Engineering an antibody Fv against Shufflon protein B

The target is Shufflon protein B from Salmonella enterica: MCQSGIWQNVGAGNIQVVSVTAEAWRFPSTTAWCPAGKKVTGGGANCFTPGGSIWLVHSTPAGDNGWVATCDTTQNQYATIIVHALCL

The starting Fv, with its heavy (H:) and light (L:) chains each numbered sequentially: VH: EVQLLESGGGVVQPGGSLRLSCAASGFTFSAQYMNWVRQAPGRGLEWVSAITPNGDKIYYADSVKGRFTISRDNSKNTLYLQMNSLRAEDTAVYYCAKFYGVIKQAGKVRPEDYWGQGTLVTVSS VL: DIVMTQSPLSLPVTPGEPASISCRSSQSLLDSNGKNLLDWYLQKPGQSPQLLIYLASNRASGVPDRFSGSGSGTDFTLKISRVEAEDVGVYYCMQFLDTPFTFGQGTRLEIK

Backbone model:
Amino acid sequence: MCQSGIWQNVGAGNIQVVSVTAEAWRFPSTTAWCPAGKKVTGGGANCFTPGGSIWLVHSTPAGDNGWVATCDTTQNQYATIIVHALCL
Amino acid sequence: EVQLLESGGGVVQPGGSLRLSCAASGFTFSAQYMNWVRQAPGRGLEWVSAITPNGDKIYYADSVKGRFTISRDNSKNTLYLQMNSLRAEDTAVYYCAKFYGVIKQAGKVRPEDYWGQGTLVTVSS
Amino acid sequence: DIVMTQSPLSLPVTPGEPASISCRSSQSLLDSNGKNLLDWYLQKPGQSPQLLIYLASNRASGVPDRFSGSGSGTDFTLKISRVEAEDVGVYYCMQFLDTPFTFGQGTRLEIK
Repeated sequence: MCQSGIWQNVGAGNIQVVSVTAEAWRFPSTTAWCPAGKKVTGGGANCFTPGGSIWLVHSTPAGDNGWVATCDTTQNQYATIIVHALCL
Repeated sequence: EVQLLESGGGVVQPGGSLRLSCAASGFTFSAQYMNWVRQAPGRGLEWVSAITPNGDKIYYADSVKGRFTISRDNSKNTLYLQMNSLRAEDTAVYYCAKFYGVIKQAGKVRPEDYWGQGTLVTVSS
Repeated sequence: DIVMTQSPLSLPVTPGEPASISCRSSQSLLDSNGKNLLDWYLQKPGQSPQLLIYLASNRASGVPDRFSGSGSGTDFTLKISRVEAEDVGVYYCMQFLDTPFTFGQGTRLEIK
């Protein structure tokens, strides 16, 4: 990160990945929360359904300490999301 | 602890309007597909409406299409139901609910099922 | 709309005896992944509904193992192996395959 025109060390050596899986009708969605004292520095999600197409339609920080995401199968079926938060 | 708290119920004449609110806490409201379910006095449950986490898809029971509008404000963790052109058959306790889903974390499986206490709407002349 | 039909609608049971509730849907509740999109709820007197069984056969957290769900497609059953006084209330099945989501009429379980 650059502040005041110089780069600052953000402590990348202790990144912890937190993962949460949710399953639901058509729009699986959940939040991966960082442990107490850590902040979210990145995230992502995987969307799964065995029987068809699925899209990641929402993926964003949840405040400063989590990652939230949503999939959409576009069909009336059960589906899964895995959300990952990269915590420092 | 998860809480869903409905408000805005009351007595109204046929043709009138009411707006219900549901205040959510204890979970990531903005990530959740949310529902309204109603139960007429002495009767069974009837699903009314649903809205996706970001509000881009909305579903209604046929009995309320064109009269009821579901909405949400994720910055306030609040779900709404605007009820217009109310009829006697709309008399019910209205529940805010987050249905069915499972969370899997650290080898544990936890079903999510959250319901409010309900708010009574009475439509009478 | 998918119509959900429960039987019986009234179920008086002697404590300690088994109980069985049937739920039938007007069309298959199997999704393209082979999942039965059917839940069971209990509404105890004066309370909001609470989840008992999800995806036809899985007990929700904290639900005693005397409750079991079975069935597939259009025919589903909730069984209570030994009814206790705390099991009194109205039992609903709900399909969530397609909107509008729909409930059965409810089965009122009472101790006789």

All structures and binding effects described here are computed, not measured in a laboratory.

The first mutant combines H:V102Q with L:N33L and is predicted to bind far more weakly. No reliable bound structure emerges, so the starting Fv remains the working design. There, H:Val102 pairs backbone to backbone with target Glu23, while L:Asn33 hydrogen-bonds to target Thr49, Gly51 and Tyr78. Leucine has no polar group to replace the asparagine amide, though either change could be responsible.

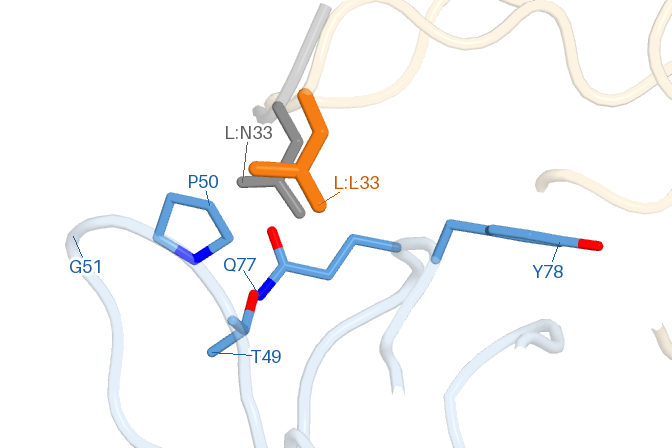
L:N33L beside target Thr49, Pro50, Gly51 and Tyr78, with the old side chain gray, the new one orange and target residues blue. Throughout, dashed lines are the polar contacts of just the one model drawn; the discussion ignores those that don't recur across predictions.

With H:Q32H, H:Q105E and L:F96G, the modelled interface deteriorates sharply and its placement becomes uncertain. H:Gln32 only grazes target Ser29, but H:Gln105 rests on target Val20 and L:Phe96 on target Trp25. Putting a charge beside valine and removing an aromatic partner from tryptophan are both plausible costs.

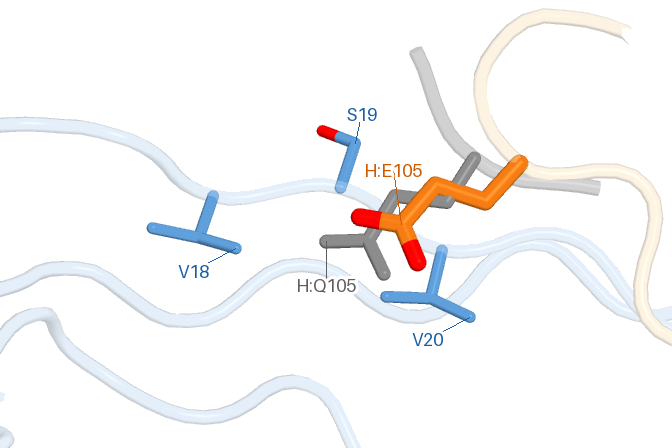
H:Q105E with target Val18, Ser19 and Val20.

A mutant carrying H:V102I, H:Q105T and L:F96I is predicted to bind much more weakly, with no dependable docked arrangement. The original residues meet target Glu23, Val20 and Trp25, respectively. These changes add no charge, so shape may matter: threonine is shorter than glutamine, and isoleucine lacks a flat ring.

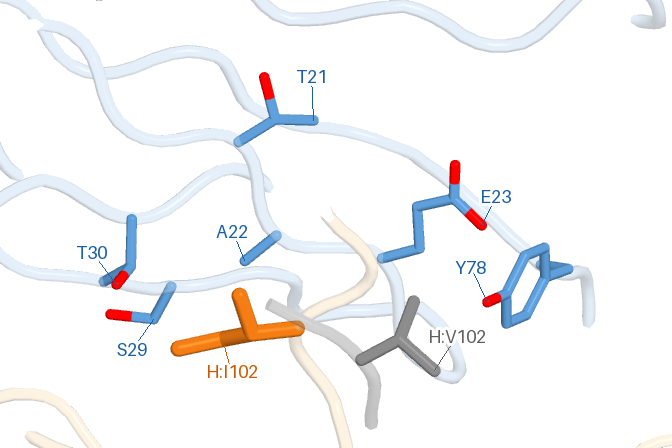
H:V102I overlaid on the earlier design's pose, near target Ala22, Glu23 and Tyr78.

L:L97F alone makes the modelled interface deteriorate severely. In CDR-L3, L:Leu97 lies against target Asn76 and hydrogen-bonds through its backbone to target Trp25. The mutant has no trustworthy complex to inspect, but a rigid ring may fit poorly here and displace that backbone.

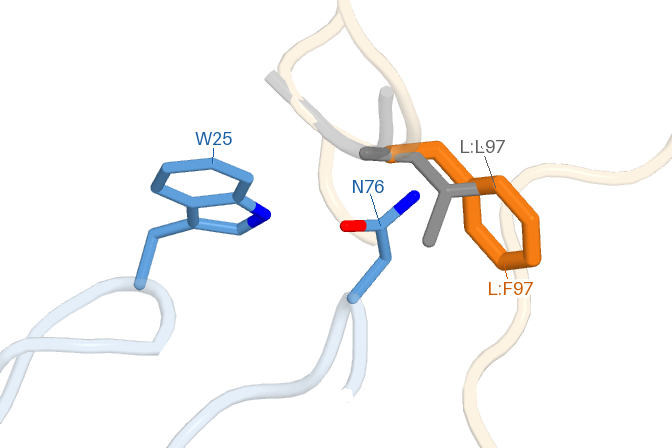
L:L97F overlaid on the earlier design's pose, with target Trp25 and Asn76.

The pair L:L55F and L:D98F is predicted to bind far more weakly, and the model cannot settle on a binding mode. L:Leu55 normally touches target Tyr78, and L:Asp98 hydrogen-bonds to target Asn76. Phenylalanine could crowd the first site and cannot supply a side-chain hydrogen bond at the second.

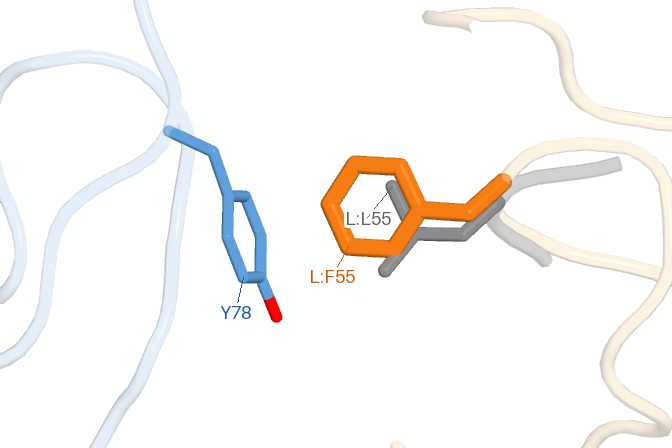
L:L55F overlaid on the earlier design's pose, with target Tyr78.

When H:V102D accompanies L:F96Y, the modelled interface deteriorates greatly, again leaving no credible placement. Aspartate would bring negative charge close to target Glu23, and tyrosine would add a hydroxyl to the ring beside target Trp25. Their effects cannot be separated.

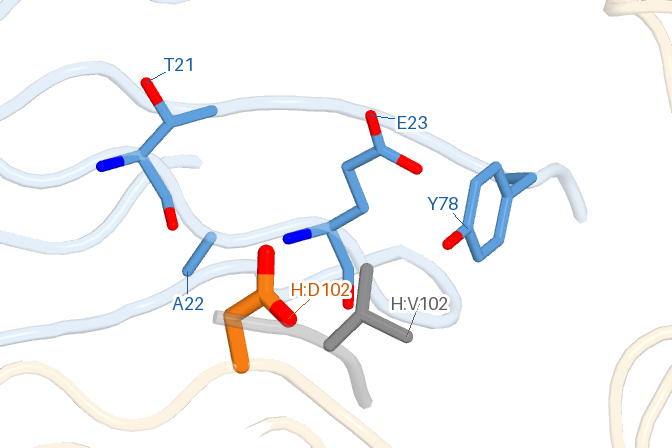
H:V102D overlaid on the earlier design's pose, near target Thr21, Ala22 and Glu23.

With H:Y33M and H:G101V, the modelled interface improves, and this mutant becomes the working design. Methionine preserves the tyrosine's contacts with target Trp25 and Phe27. Valine settles against target Ala24, which glycine only brushed, although neighboring H:Val102 stops packing against target Glu23. The added nonpolar contact may help, as may the flexible fit of methionine.

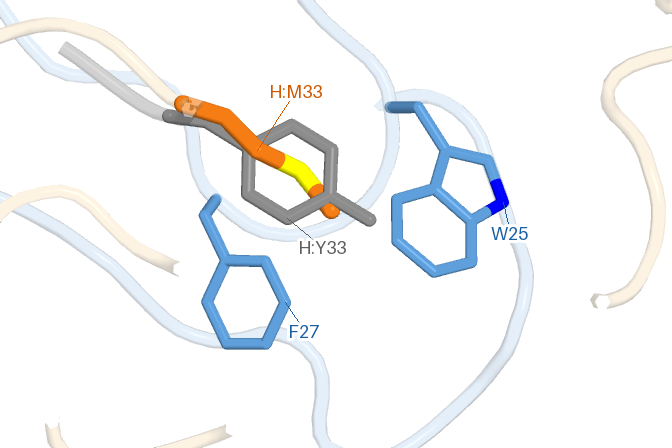
H:Y33M with target Trp25 and Phe27.

The combination of H:T52I, L:D31E, L:L37Y and L:F96Q is predicted to bind much more weakly. H:Ile52 still meets target Phe27, but L:Glu31 loses the aspartate's hold on target Gln77 and Tyr78, and L:Gln96 leaves target Trp25. Target Glu23 gains a hydrogen bond from L:Tyr37 and trades its salt bridge with H:Lys104 for one with L:Lys35. The new polar contacts apparently do not repay the losses.

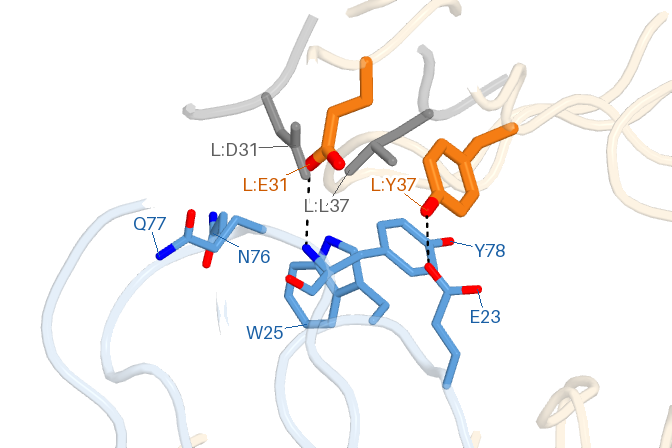
L:L37Y and L:D31E with target Glu23, Trp25, Gln77 and Tyr78.

On its own, H:M33E causes the modelled interface to deteriorate. Glutamate keeps the contact with target Phe27 but loses target Trp25. Both tyrosine and methionine reach the two rings, suggesting that this site suits a sizeable hydrophobic group better than a carboxylate, which is costly to remove from water.

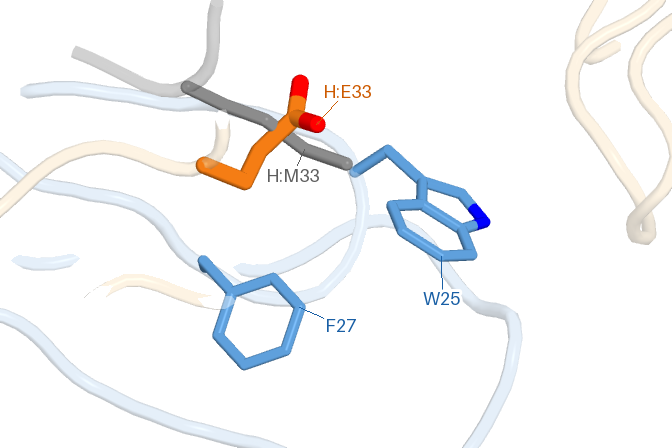
H:M33E with target Trp25 and Phe27.

The mutant with H:Y59I and L:N33Q is predicted to bind more weakly. L:Gln33 retains the asparagine's contacts with target Thr49, Pro50 and Tyr78. In CDR-H2, however, H:Ile59 no longer reaches target Phe27, and nearby H:Lys57 loses both that ring and its salt bridge to target Asp72.

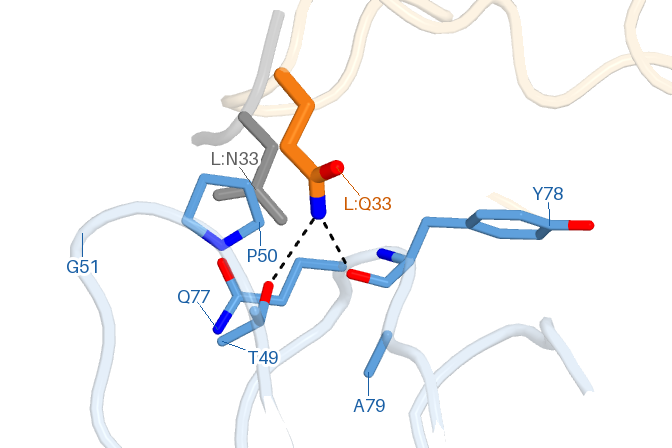
L:N33Q with target Thr49, Pro50, Gly51 and Tyr78.

H:Y59G leaves the modelled interface about as good as before, and the working design stands. Positions H:59 and H:57 again lose contact with target Phe27, but the salt bridge survives. The tyrosine ring therefore seems dispensable here, and the preceding decline may instead reflect the lost salt bridge or the longer side chain at L:33.

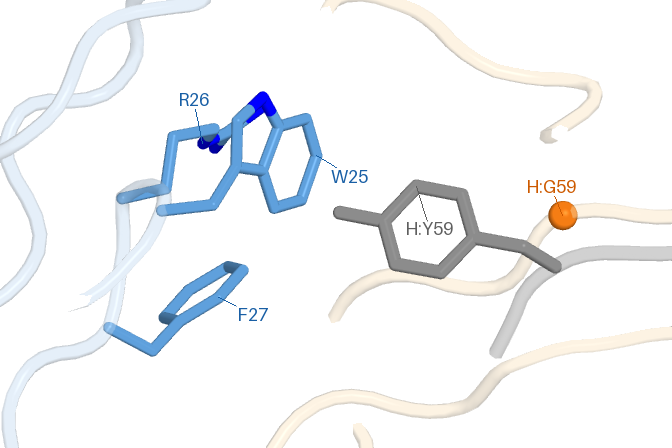
H:Y59G with target Trp25, Arg26 and Phe27.

Together, H:T28I, H:P53A, H:K57R and H:F99P give a mutant that is predicted to bind more tightly, and all are carried forward. H:Ile28 lies against target Trp33 and Val68, a hydrophobic patch that threonine hardly engaged. H:Arg57 keeps the lysine's contacts with target Phe27 and Asp72, while H:Ala53 and H:Pro99 make no lasting contact. CDR-H3 also rearranges its packing, so isoleucine is only one possible source of the gain.

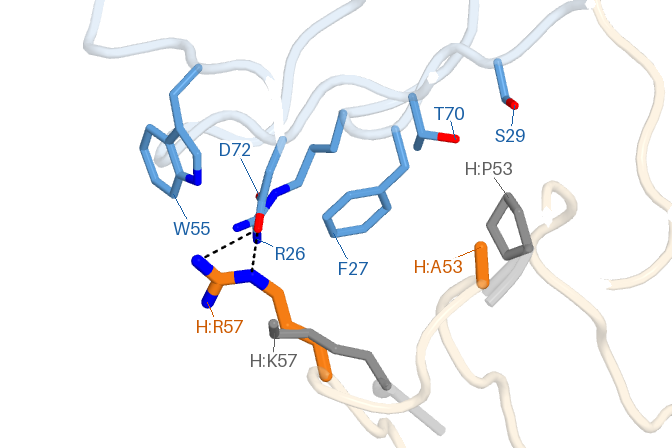
H:K57R and H:P53A near target Arg26, Phe27, Ser29 and Asp72.

After H:I28L and H:S30Q, predicted binding is essentially unchanged, and neither is kept. Leucine stays on target Val68 while exchanging target Trp33 for Thr31, and H:Gln30 only skims the surface around target His58. Either branched hydrophobic residue seems acceptable at H:28.

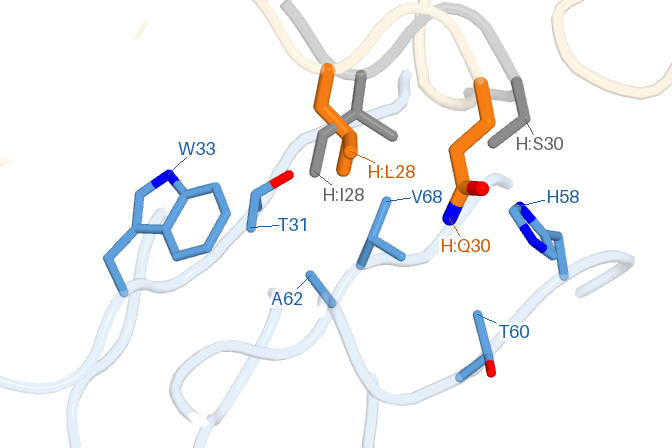
H:I28L and H:S30Q with target Thr31, Trp33, His58 and Val68.

The modelled interface improves with H:Y100H, which joins the working design. H:Tyr100 hydrogen-bonded to target Tyr78 in the starting Fv but by now scarcely touches it. Histidine restores a hydrogen bond, perhaps because its smaller ring places a nitrogen at a suitable distance. H:Val101 and H:Ile103 also regain contact with target Ala24 and Ala22, respectively, while H:Val102 moves off target Tyr78.

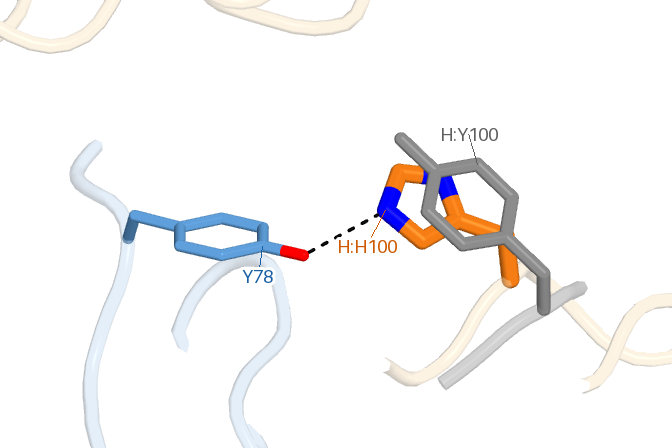
H:Y100H with target Tyr78.

H:A31V makes no appreciable difference to predicted binding and is set aside. The backbone hydrogen bonds to target Ser29 and Thr70 persist, and valine adds packing against target His58 and Val68. Extra contact does not necessarily yield a better design.

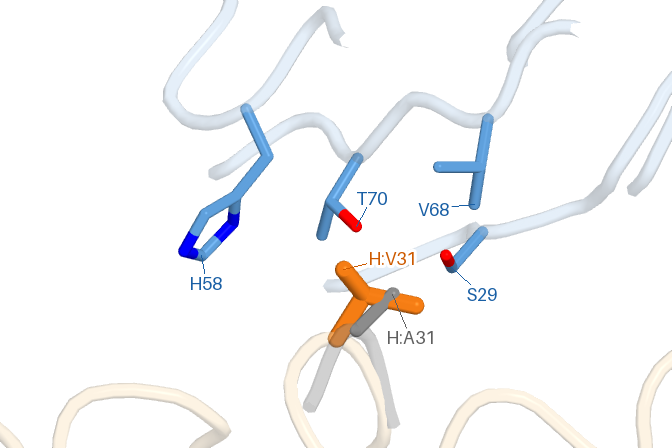
H:A31V with target Ser29, His58, Val68 and Thr70.

The mutant bearing H:T52N, H:I103V and H:P111T is predicted to bind more tightly and becomes the working design. H:Asn52 stays against target Phe27, H:Val103 draws back from target Ala22, and H:Thr111 has no stable target contact. H:Gln32 gains a hydrogen bond to the backbone of target Ser29, but packing is lost elsewhere, and the contacts do not clearly explain the gain.

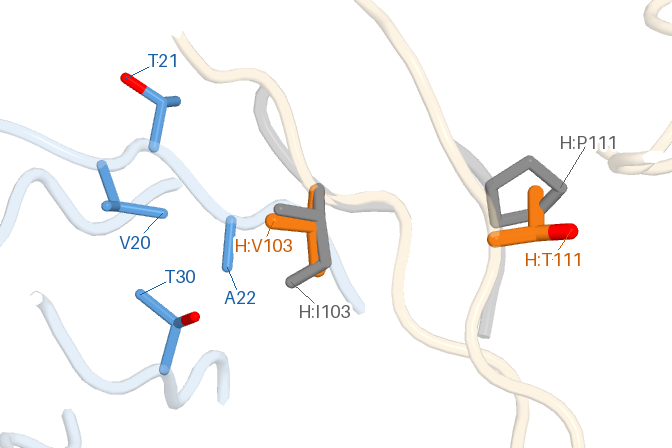
H:I103V and H:P111T with target Val20, Thr21, Ala22 and Thr30.

This design is the best overall. It has a confidently modelled interface and is predicted to bind far more tightly than the starting Fv. It retains H:T28I, H:Y33M, H:T52N, H:P53A, H:K57R, H:F99P, H:Y100H, H:G101V, H:I103V and H:P111T, with the light chain unchanged.

Its sequence is: VH: EVQLLESGGGVVQPGGSLRLSCAASGFIFSAQMMNWVRQAPGRGLEWVSAINANGDRIYYADSVKGRFTISRDNSKNTLYLQMNSLRAEDTAVYYCAKPHVVVKQAGKVRTEDYWGQGTLVTVSS VL: DIVMTQSPLSLPVTPGEPASISCRSSQSLLDSNGKNLLDWYLQKPGQSPQLLIYLASNRASGVPDRFSGSGSGTDFTLKISRVEAEDVGVYYCMQFLDTPFTFGQGTRLEIK

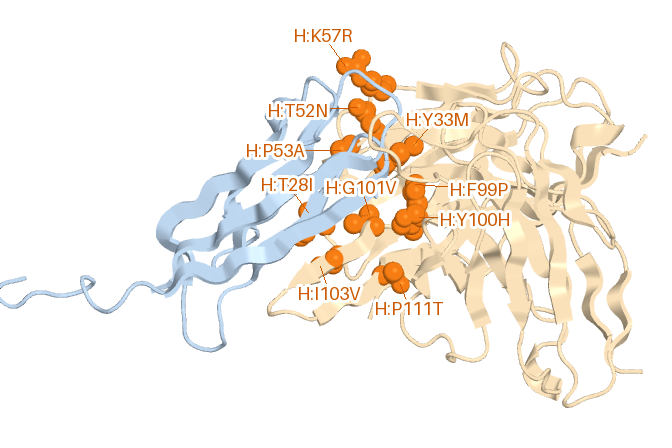
The final complex, with the target pale blue, the binder pale orange and side chains that differ from the start as orange spheres.

The predictions favor a binder that covers the target's aromatic residues and supports them with well-placed polar contacts. Target Trp25 and Phe27 suit a hydrophobic side chain such as methionine at H:33, with L:Phe96 and L:Phe101 also against the tryptophan. Target Tyr78 favors histidine at H:100, alongside L:Leu37 and L:Leu55. The patch at target Trp33 and Val68 accepts isoleucine or leucine at H:28.

The favored models also keep the backbone pairing of H:Val102 and H:Lys104 with target Glu23 and Thr21, and positive charges at H:104 and H:57 facing target Glu23 and Asp72. The short polar residues L:Asp31, L:Asn33 and L:Asp98 engage the target loops around Thr49 and Asn76.

The clearest changes to avoid, according to the predictions, are glutamate at H:33 and phenylalanine at L:97. Every mutant altering H:Val102, H:Gln105, L:Asn33 or L:Phe96 also fares worse, though always with other changes present, so keeping these residues is a precaution rather than an established requirement.